Side-chain edits in a minibinder against an Asgard ArsR family regulator

A phenylalanine on a helix near the target's amino terminus lay at the centre of the site, with side chains from two binder helices gathered around its ring. The target was an ArsR family transcriptional regulator from the Asgard group, possibly a single domain of it, and the binder was an 83-residue helical miniprotein. All structures and effects on binding were computed by a predictive model, and none was measured.

Target sequence: MSMRKEILEVSEIFKALSDPTRLRLIRLLASNMEEKLCVVDLAAKLGVSQPATSQHLKILKNVNILYSKKERPKIYYFLNLVEFRRQKKLVDKLYDFAFTRCSQGGQCEECPFRDDCEDVIIE

Starting binder: DNDDFRELFEHFMKFFETVFEFIDDEEEKKEVGERREQVDEEVAEIFEQFENNPSENNDWFILRGLLGIMWSAMKLFIELIES

Backbone model:
Amino acid sequence: MSMRKEILEVSEIFKALSDPTRLRLIRLLASNMEEKLCVVDLAAKLGVSQPATSQHLKILKNVNILYSKKERPKIYYFLNLVEFRRQKKLVDKLYDFAFTRCSQGGQCEECPFRDDCEDVIIE
Amino acid sequence: DNDDFRELFEHFMKFFETVFEFIDDEEEKKEVGERREQVDEEVAEIFEQFENNPSENNDWFILRGLLGIMWSAMKLFIELIES
Repeated sequence: MSMRKEILEVSEIFKALSDPTRLRLIRLLASNMEEKLCVVDLAAKLGVSQPATSQHLKILKNVNILYSKKERPKIYYFLNLVEFRRQKKLVDKLYDFAFTRCSQGGQCEECPFRDDCEDVIIE
Repeated sequence: DNDDFRELFEHFMKFFETVFEFIDDEEEKKEVGERREQVDEEVAEIFEQFENNPSENNDWFILRGLLGIMWSAMKLFIELIES
């Protein structure tokens, strides 16, 4: 099983989340899940220009953290909660992969974290 | 391979720094800041230990260390979003 795609996907997700304005945008959508919010609404709530807000929305949409719905003449943005949970599980999968590879190929004597393989790194 | 893990970690560290800047609560910010400093020290020790002793098994120890750090930081971030 190749983990390269998963590693690159998680890397892109972290890259997309590495902006304070994008974190505020996510928080706004999470706090207002009952509402339909377009770029004008989000820009006003963020105190950021509409072009900058649109670019942030595009970046988050490209990694599937958001999705949009076109209801002419406006486009509304929503948190992709199913995808967010999948992305959390993807990070968990990388963590488990490291333990699996350690069990199959790594030697506990070479481990700097003391060699109870199942529990040394966790907690 | 090793380059992929390094890139993942670099983007993770930038994300972690961003979460630190995002936190308003001073107790949470202090906790994350202390963890940030621990992360820097642990990473430096990991790379120093294994850069002078290249081995295919070093990739596994580096991965375990980095993923453990990432796991802990992701748990903290999830708590912040859900609150």

The binder's first helix ran along the target from Arg4 to Arg27, passing the central ring, target Phe14. Its third helix reached the same ring and the target stretch from Lys88 to Cys102. Each variant was made from, and compared with, the best design so far, called the incumbent. Edited positions always belong to the binder.

The first variant, Phe5 to Val, appeared neutral for predicted binding. The ring had rested on target Ile7, which the shorter valine only grazed. Binder Phe15 also lost its backbone hydrogen bond to target Ser18, while new packing arose on target Phe97 and Ile26. A large side chain seemed unnecessary here, but the starting design remained the incumbent.

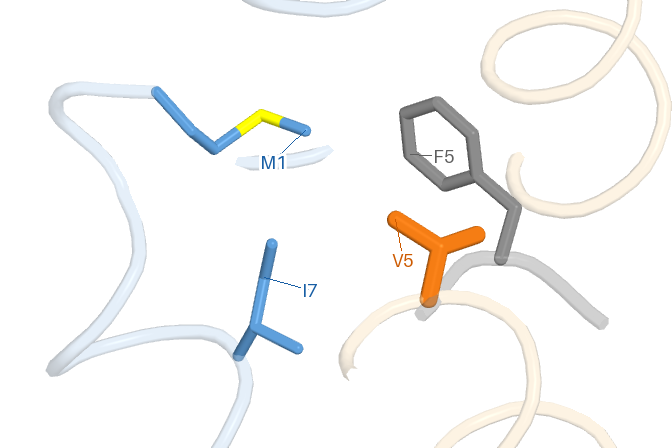
Phe5 to Val near target Met1 and Ile7, with the old side chain gray, the new one orange and target residues blue. The close-ups each come from a single predicted structure, whose polar contacts are dashed; the discussion ignores those that don't recur across predictions.

The Phe61 to Met form was predicted to perform on a par with the incumbent. This third-helix ring had only brushed target Gln107, and methionine made no lasting contact, so there was probably little to lose. The edit was not kept.

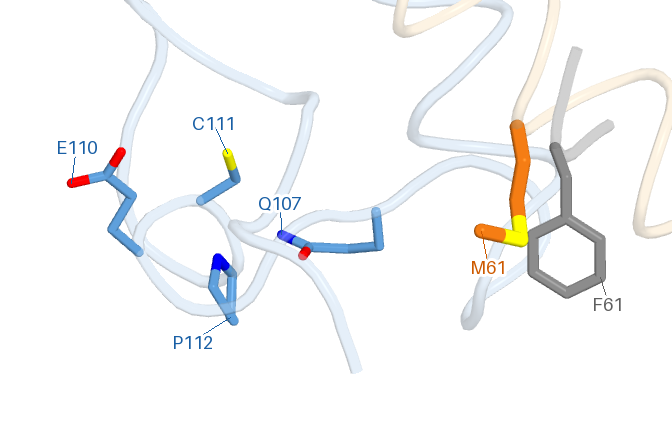
Phe61 to Met near target Gln107, Glu110, Cys111 and Pro112.

With Phe15 to Leu, Ile46 to Lys and Leu80 to Phe, the complex was expected to be less stable, and the model could not place the binder reliably. Phe15 had lain against target Phe14 and Leu17, whereas Ile46, in the second helix, and Leu80 had little or no target contact. Loss of the ring was a plausible cause, although the other edits could have disturbed the binder's fold.

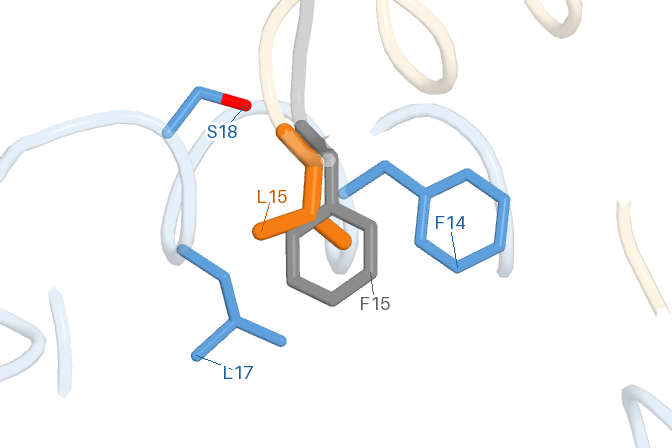
Phe15 to Leu beside target Phe14, Leu17 and Ser18.

Combining Phe12 to Asp, Phe15 to Leu and Phe61 to Tyr seemed to hurt predicted binding, again leaving the binding mode uncertain. Both Phe12 and Phe15 had contacted target Phe14. Removing these rings and bringing a carboxylate to a nonpolar patch was probably more costly than the peripheral edit at position 61.

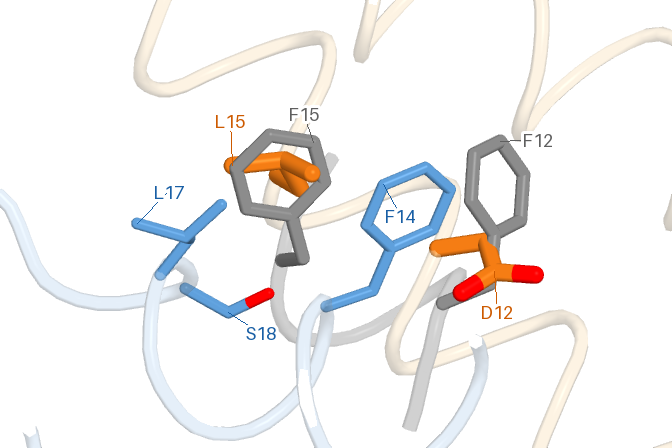
Phe15 to Leu and Phe12 to Asp beside target Phe14, Leu17 and Ser18.

A variant carrying Phe22 to Tyr, Trp60 to Glu and Gly65 to Trp was predicted to perform worse than the incumbent. Phe22 had covered target Leu23, Arg24 and Arg27, Trp60 had met target Phe97 and Arg101, and Gly65 had been near target Phe113. Without a dependable model of the new complex, the effects of the added hydroxyl, charge and bulk could not be separated.

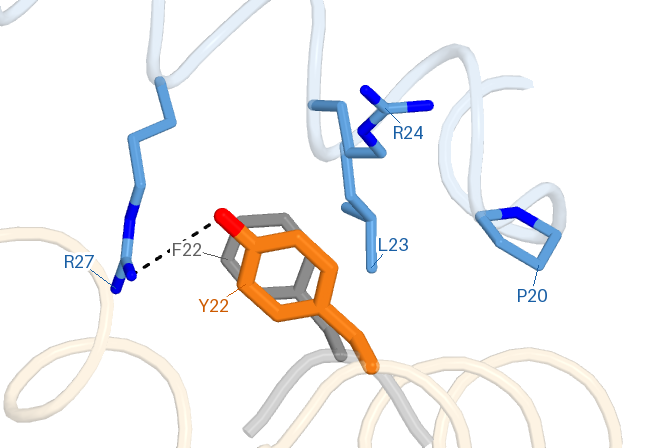
Phe22 to Tyr beside target Pro20, Leu23, Arg24 and Arg27.

Given Glu7 to Ser, the complex was expected to be about as stable as before. The glutamate had sat close to the like charge of target Glu12, and serine merely skimmed target Ser11. Relieving that apparent repulsion brought no clear gain, perhaps because water already screened it, and Glu7 stayed.

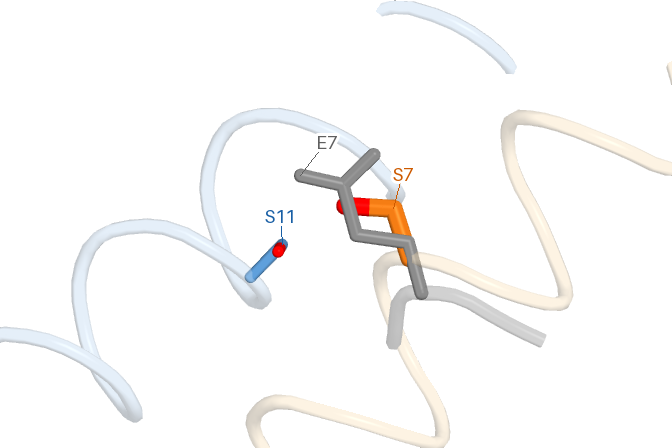
Glu7 to Ser near target Ser11.

Trp60 to Tyr appeared to leave predicted binding unchanged. The indole had lain on target Phe97 and Arg101, but tyrosine held no persistent contact. That packing therefore seemed to contribute little, and the incumbent stood.

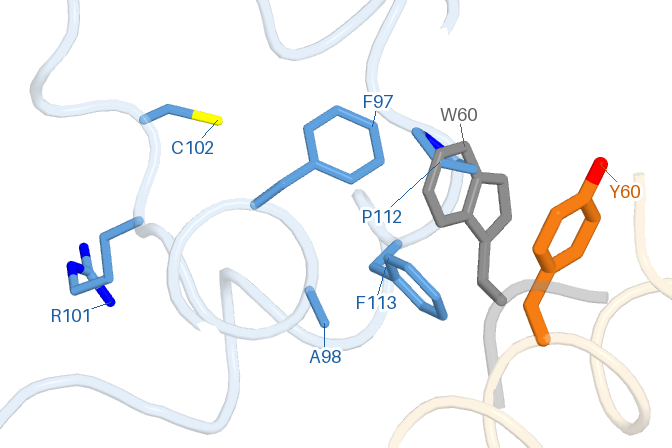
Trp60 to Tyr near target Phe97, Ala98, Arg101 and Cys102.

The form with Asp1 to Ser, His11 to Asn and Thr18 to Ala was predicted to outperform the incumbent and replaced it. Asn11 preserved the histidine's hydrogen bond to target Ser11 and its packing on target Lys15. It added a hydrogen bond to the Ser11 backbone and another from its own backbone to target Ser18. Ala18 kept target Ser18 and Asp19 but gave up target Pro20 and Leu23, and binder Glu21 now reached Pro20. Position 1 stayed clear of the target. Smaller side chains may have let the first helix settle closer, although no edit was tested alone.

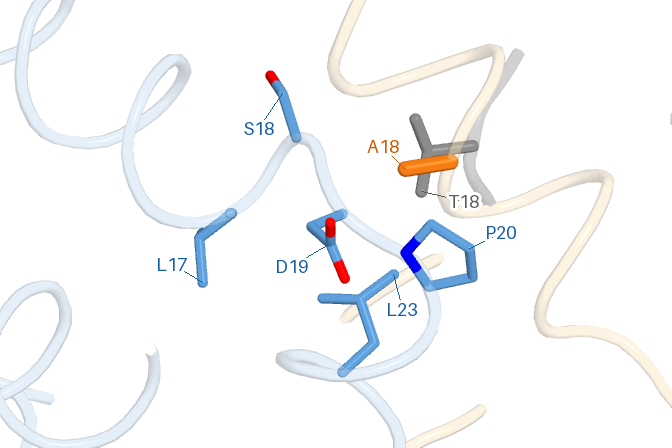
Thr18 to Ala beside target Ser18, Asp19, Pro20 and Leu23.

With Ala18 to Asn, Phe61 to Met and Leu67 to Met, the modelled complex was less stable. Asn18 hydrogen-bonded to the backbone of target Ser18 and reached target Pro20 and Leu23, while binder Glu21 lost Pro20. Met67 added target Tyr95 to the leucine's contacts with Leu94 and Ala98, and Met61 lay away from the target. Since Met61 had been neutral earlier, the cost more likely arose at position 18 or 67, despite their added contacts.

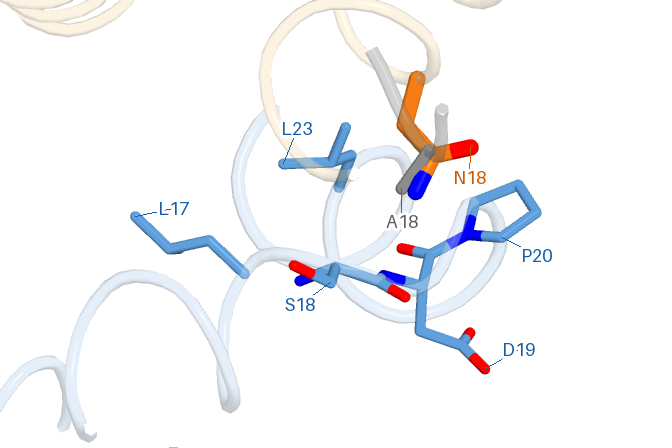
Ala18 to Asn beside target Ser18, Asp19, Pro20 and Leu23.

Trp60 to Arg seemed neutral for predicted binding and was not retained. Arginine abandoned the indole's contacts with target Phe97, Ala98 and Arg101 and only approached target Asp116. As with tyrosine, the result suggested a permissive position at the rim.

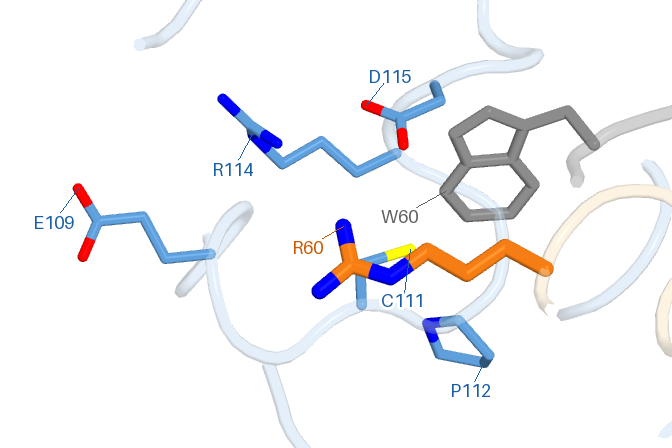
Trp60 to Arg near target Glu109, Pro112, Arg114 and Asp115, with the old binder laid onto the new pose.

The variant combining Phe12 to Leu, Phe15 to Asp and Leu80 to Lys was predicted to perform far worse than the incumbent, and no reliable arrangement emerged. Leu80 had been free of the target, but both rings had contacted target Phe14. Aspartate at position 15 was the likeliest liability, since burying a charge against target Phe14 and Leu17 would strip away its water without supplying a partner.

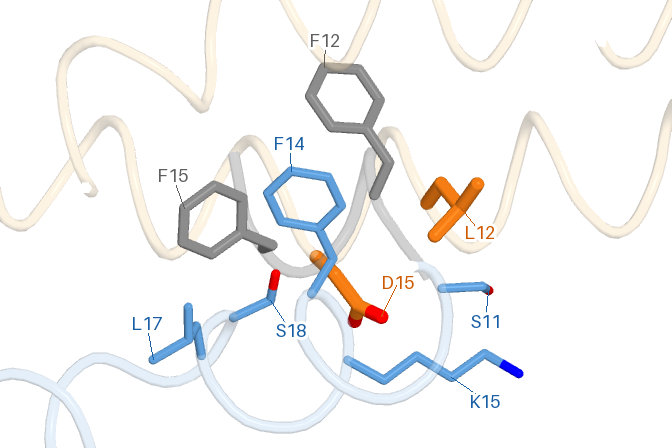
Phe15 to Asp and Phe12 to Leu beside target Ser11, Phe14, Leu17 and Ser18.

Given Trp71 to Lys, the complex was expected to be more stable, and this variant became the incumbent. Tryptophan had hydrogen-bonded to target Asp92 and rested on target Tyr95. Lysine lay against both, and binder Leu67 gained contact with Tyr95. The gain belonged to this edit alone, probably because lysine offered a hydrocarbon stem to the ring and a positive charge near the aspartate.

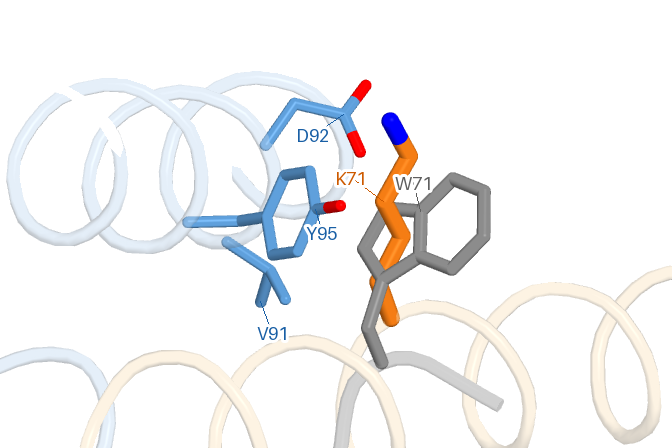
Trp71 to Lys beside target Val91, Asp92 and Tyr95.

Together, Glu7 to Asp, Phe15 to Asp and Leu67 to Gly appeared to hurt predicted binding severely, leaving no trustworthy placement. Position 7 kept its negative charge, position 15 again traded a ring for a carboxylate, and glycine removed the side chain that had covered target Leu94 and Tyr95. Both helices thus probably lost nonpolar packing, and glycine may also have weakened the third helix.

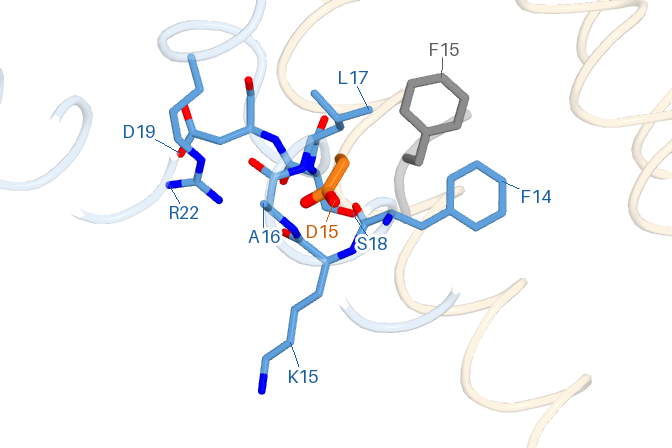
Phe15 to Asp near target Phe14, Leu17 and Ser18, with the variant laid onto the earlier design's pose.

The form bearing Lys14 to Pro, Phe22 to Tyr and Leu67 to Met was predicted to fall far below the incumbent. Tyr22 gained a hydrogen bond to target Arg27 but lost target Leu23, and Met67 extended to target Ala98. Pro14, like the lysine, hardly met target Ser18. The binder shifted, however, and its Asn11 lost the bond to the target Ser11 backbone. Proline lacks the amide hydrogen that a helix needs, so distortion of the first helix was a reasonable, unproven explanation.

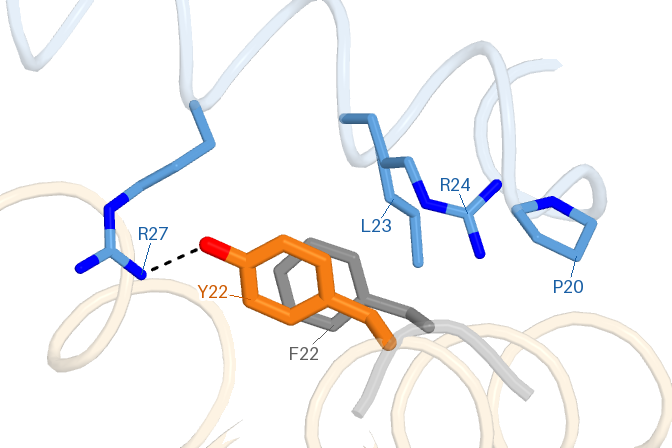
Phe22 to Tyr beside target Pro20, Leu23, Arg24 and Arg27.

With Leu8 to Phe, Glu21 to Lys and Arg64 to Met, the computed complex was much less stable. Phe8 met the same target residues as leucine, namely Ile7, Val10, Ser11 and Phe14. Lys21 stayed on target Pro20, and position 64 moved from target Phe99 to Ala98. The binder shifted, and its Asp4 stopped packing on target Arg4. Crowding at position 8 was possible, but the contacts did not account for so large a loss.

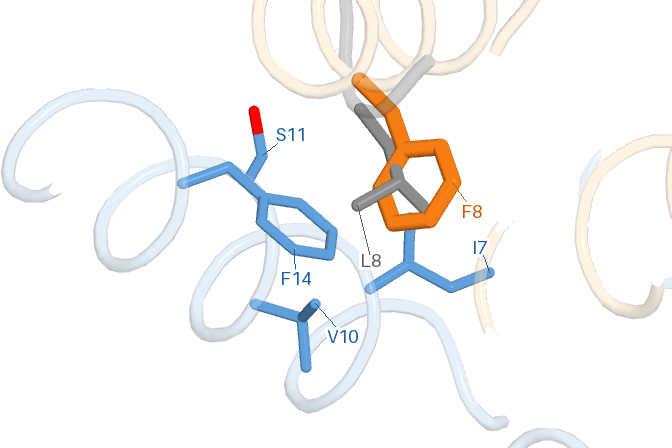
Leu8 to Phe beside target Ile7, Val10, Ser11 and Phe14.

The set of Lys14 to His, Ala18 to Val and Trp60 to Phe seemed to weaken predicted binding. His14 pressed on target Ser18, Val18 reached target Pro20 and Leu23, and Phe60 exchanged target Phe97 and Arg101 for Cys102. Meanwhile binder Val19 lost Leu23 and binder Glu21 lost Pro20. As with asparagine, a larger residue at position 18 may have held its neighbours off the target.

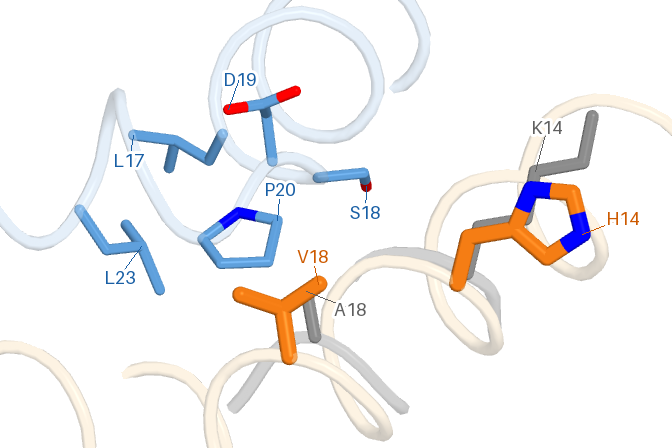
Ala18 to Val and Lys14 to His beside target Ser18, Asp19, Pro20 and Leu23.

The Met70 to Leu form was predicted to perform worse than the incumbent. Leucine kept the third helix's contact with target Phe14 and added target Val91, while binder Asp4 stopped packing on target Arg4. These changes gave no clear explanation, although flexible, unbranched methionine may have fitted better than branched leucine.

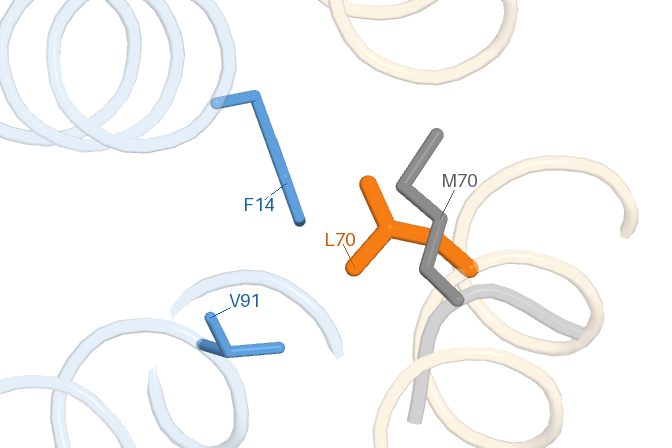
Met70 to Leu beside target Phe14 and Val91.

With Leu8 to Val, Phe20 to Ala and Gly68 to Ile, the complex was expected to be more stable, and the variant became the incumbent. Val8 retained target Ile7 and Ser11 but released Val10 and Phe14. The binder shifted, bringing its Phe12 onto target Val10 and Ser11 and its Leu63 onto target Met3, while its Met70 left target Phe14. Ile68 reached target Phe99, where glycine had only skirted target Tyr95, and position 20 stayed outside the interface. Less bulk at position 8 and new packing at 68 could each have helped.

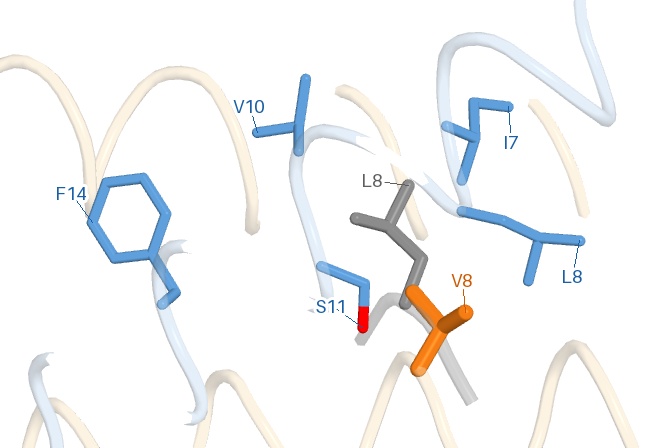
Leu8 to Val beside target Ile7, Val10, Ser11 and Phe14.

Phe15 to Met appeared to damage predicted binding severely. Methionine still touched target Phe14 and Leu17, but the backbone hydrogen bond to target Ser18 disappeared, as did third-helix contacts with target Ile7, Lys88 and the Ala98 backbone. The Ser18 bond had been lost without penalty in the Phe5 to Val variant, so the rigid, flat ring probably mattered more. This isolated edit agreed with the poorer predictions for every combination placing leucine or aspartate here.

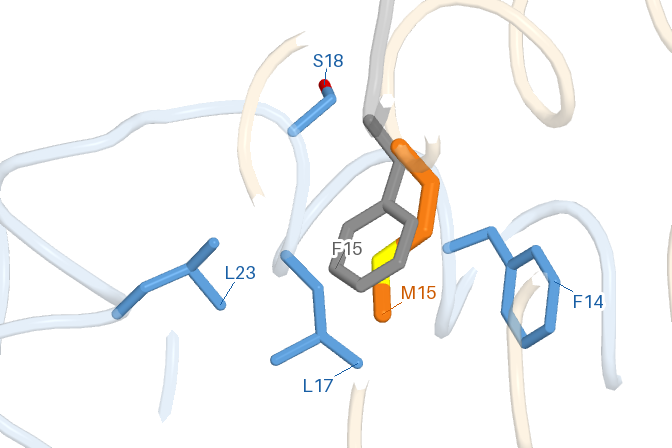
Phe15 to Met beside target Phe14, Leu17, Ser18 and Leu23.

The best design overall carried Asp1 to Ser, Leu8 to Val, His11 to Asn, Thr18 to Ala, Phe20 to Ala, Gly68 to Ile and Trp71 to Lys. Its predicted binding was far better than that of the starting design, and its interface was modelled with confidence.

Final binder: SNDDFREVFENFMKFFEAVAEFIDDEEEKKEVGERREQVDEEVAEIFEQFENNPSENNDWFILRGLLIIMKSAMKLFIELIES

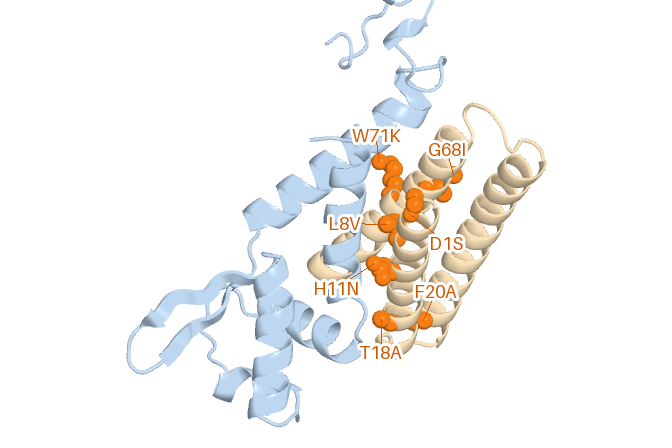
The final complex, with the target pale blue, the binder pale orange and side chains that differ from the start shown as orange spheres.

For this target, the predictions favored nonpolar cover around target Phe14 and Leu17, above all a phenylalanine at binder position 15. Binder Phe12, Met74 and Phe77 completed that patch in the final model, and binder Phe22 lay over target Leu23 and Arg27, though none was tested alone. On the third helix, single edits supported methionine over leucine at position 70 and lysine at 71, which finally formed a salt bridge with target Asp92 while resting on Tyr95.

Combined edits pointed less firmly to compact residues along the first helix, with valine at 8, hydrogen-bonding asparagine at 11 and alanine at 18, and to isoleucine at 68 against target Phe99. Positions 5, 7, 60 and 61 tolerated the single edits tried. The predictions argued against replacing Phe15 and, more tentatively, against charge beside target Phe14, added bulk at 8 or 18, proline within the first helix and glycine at 67. Extra contacts alone did not ensure better predicted binding.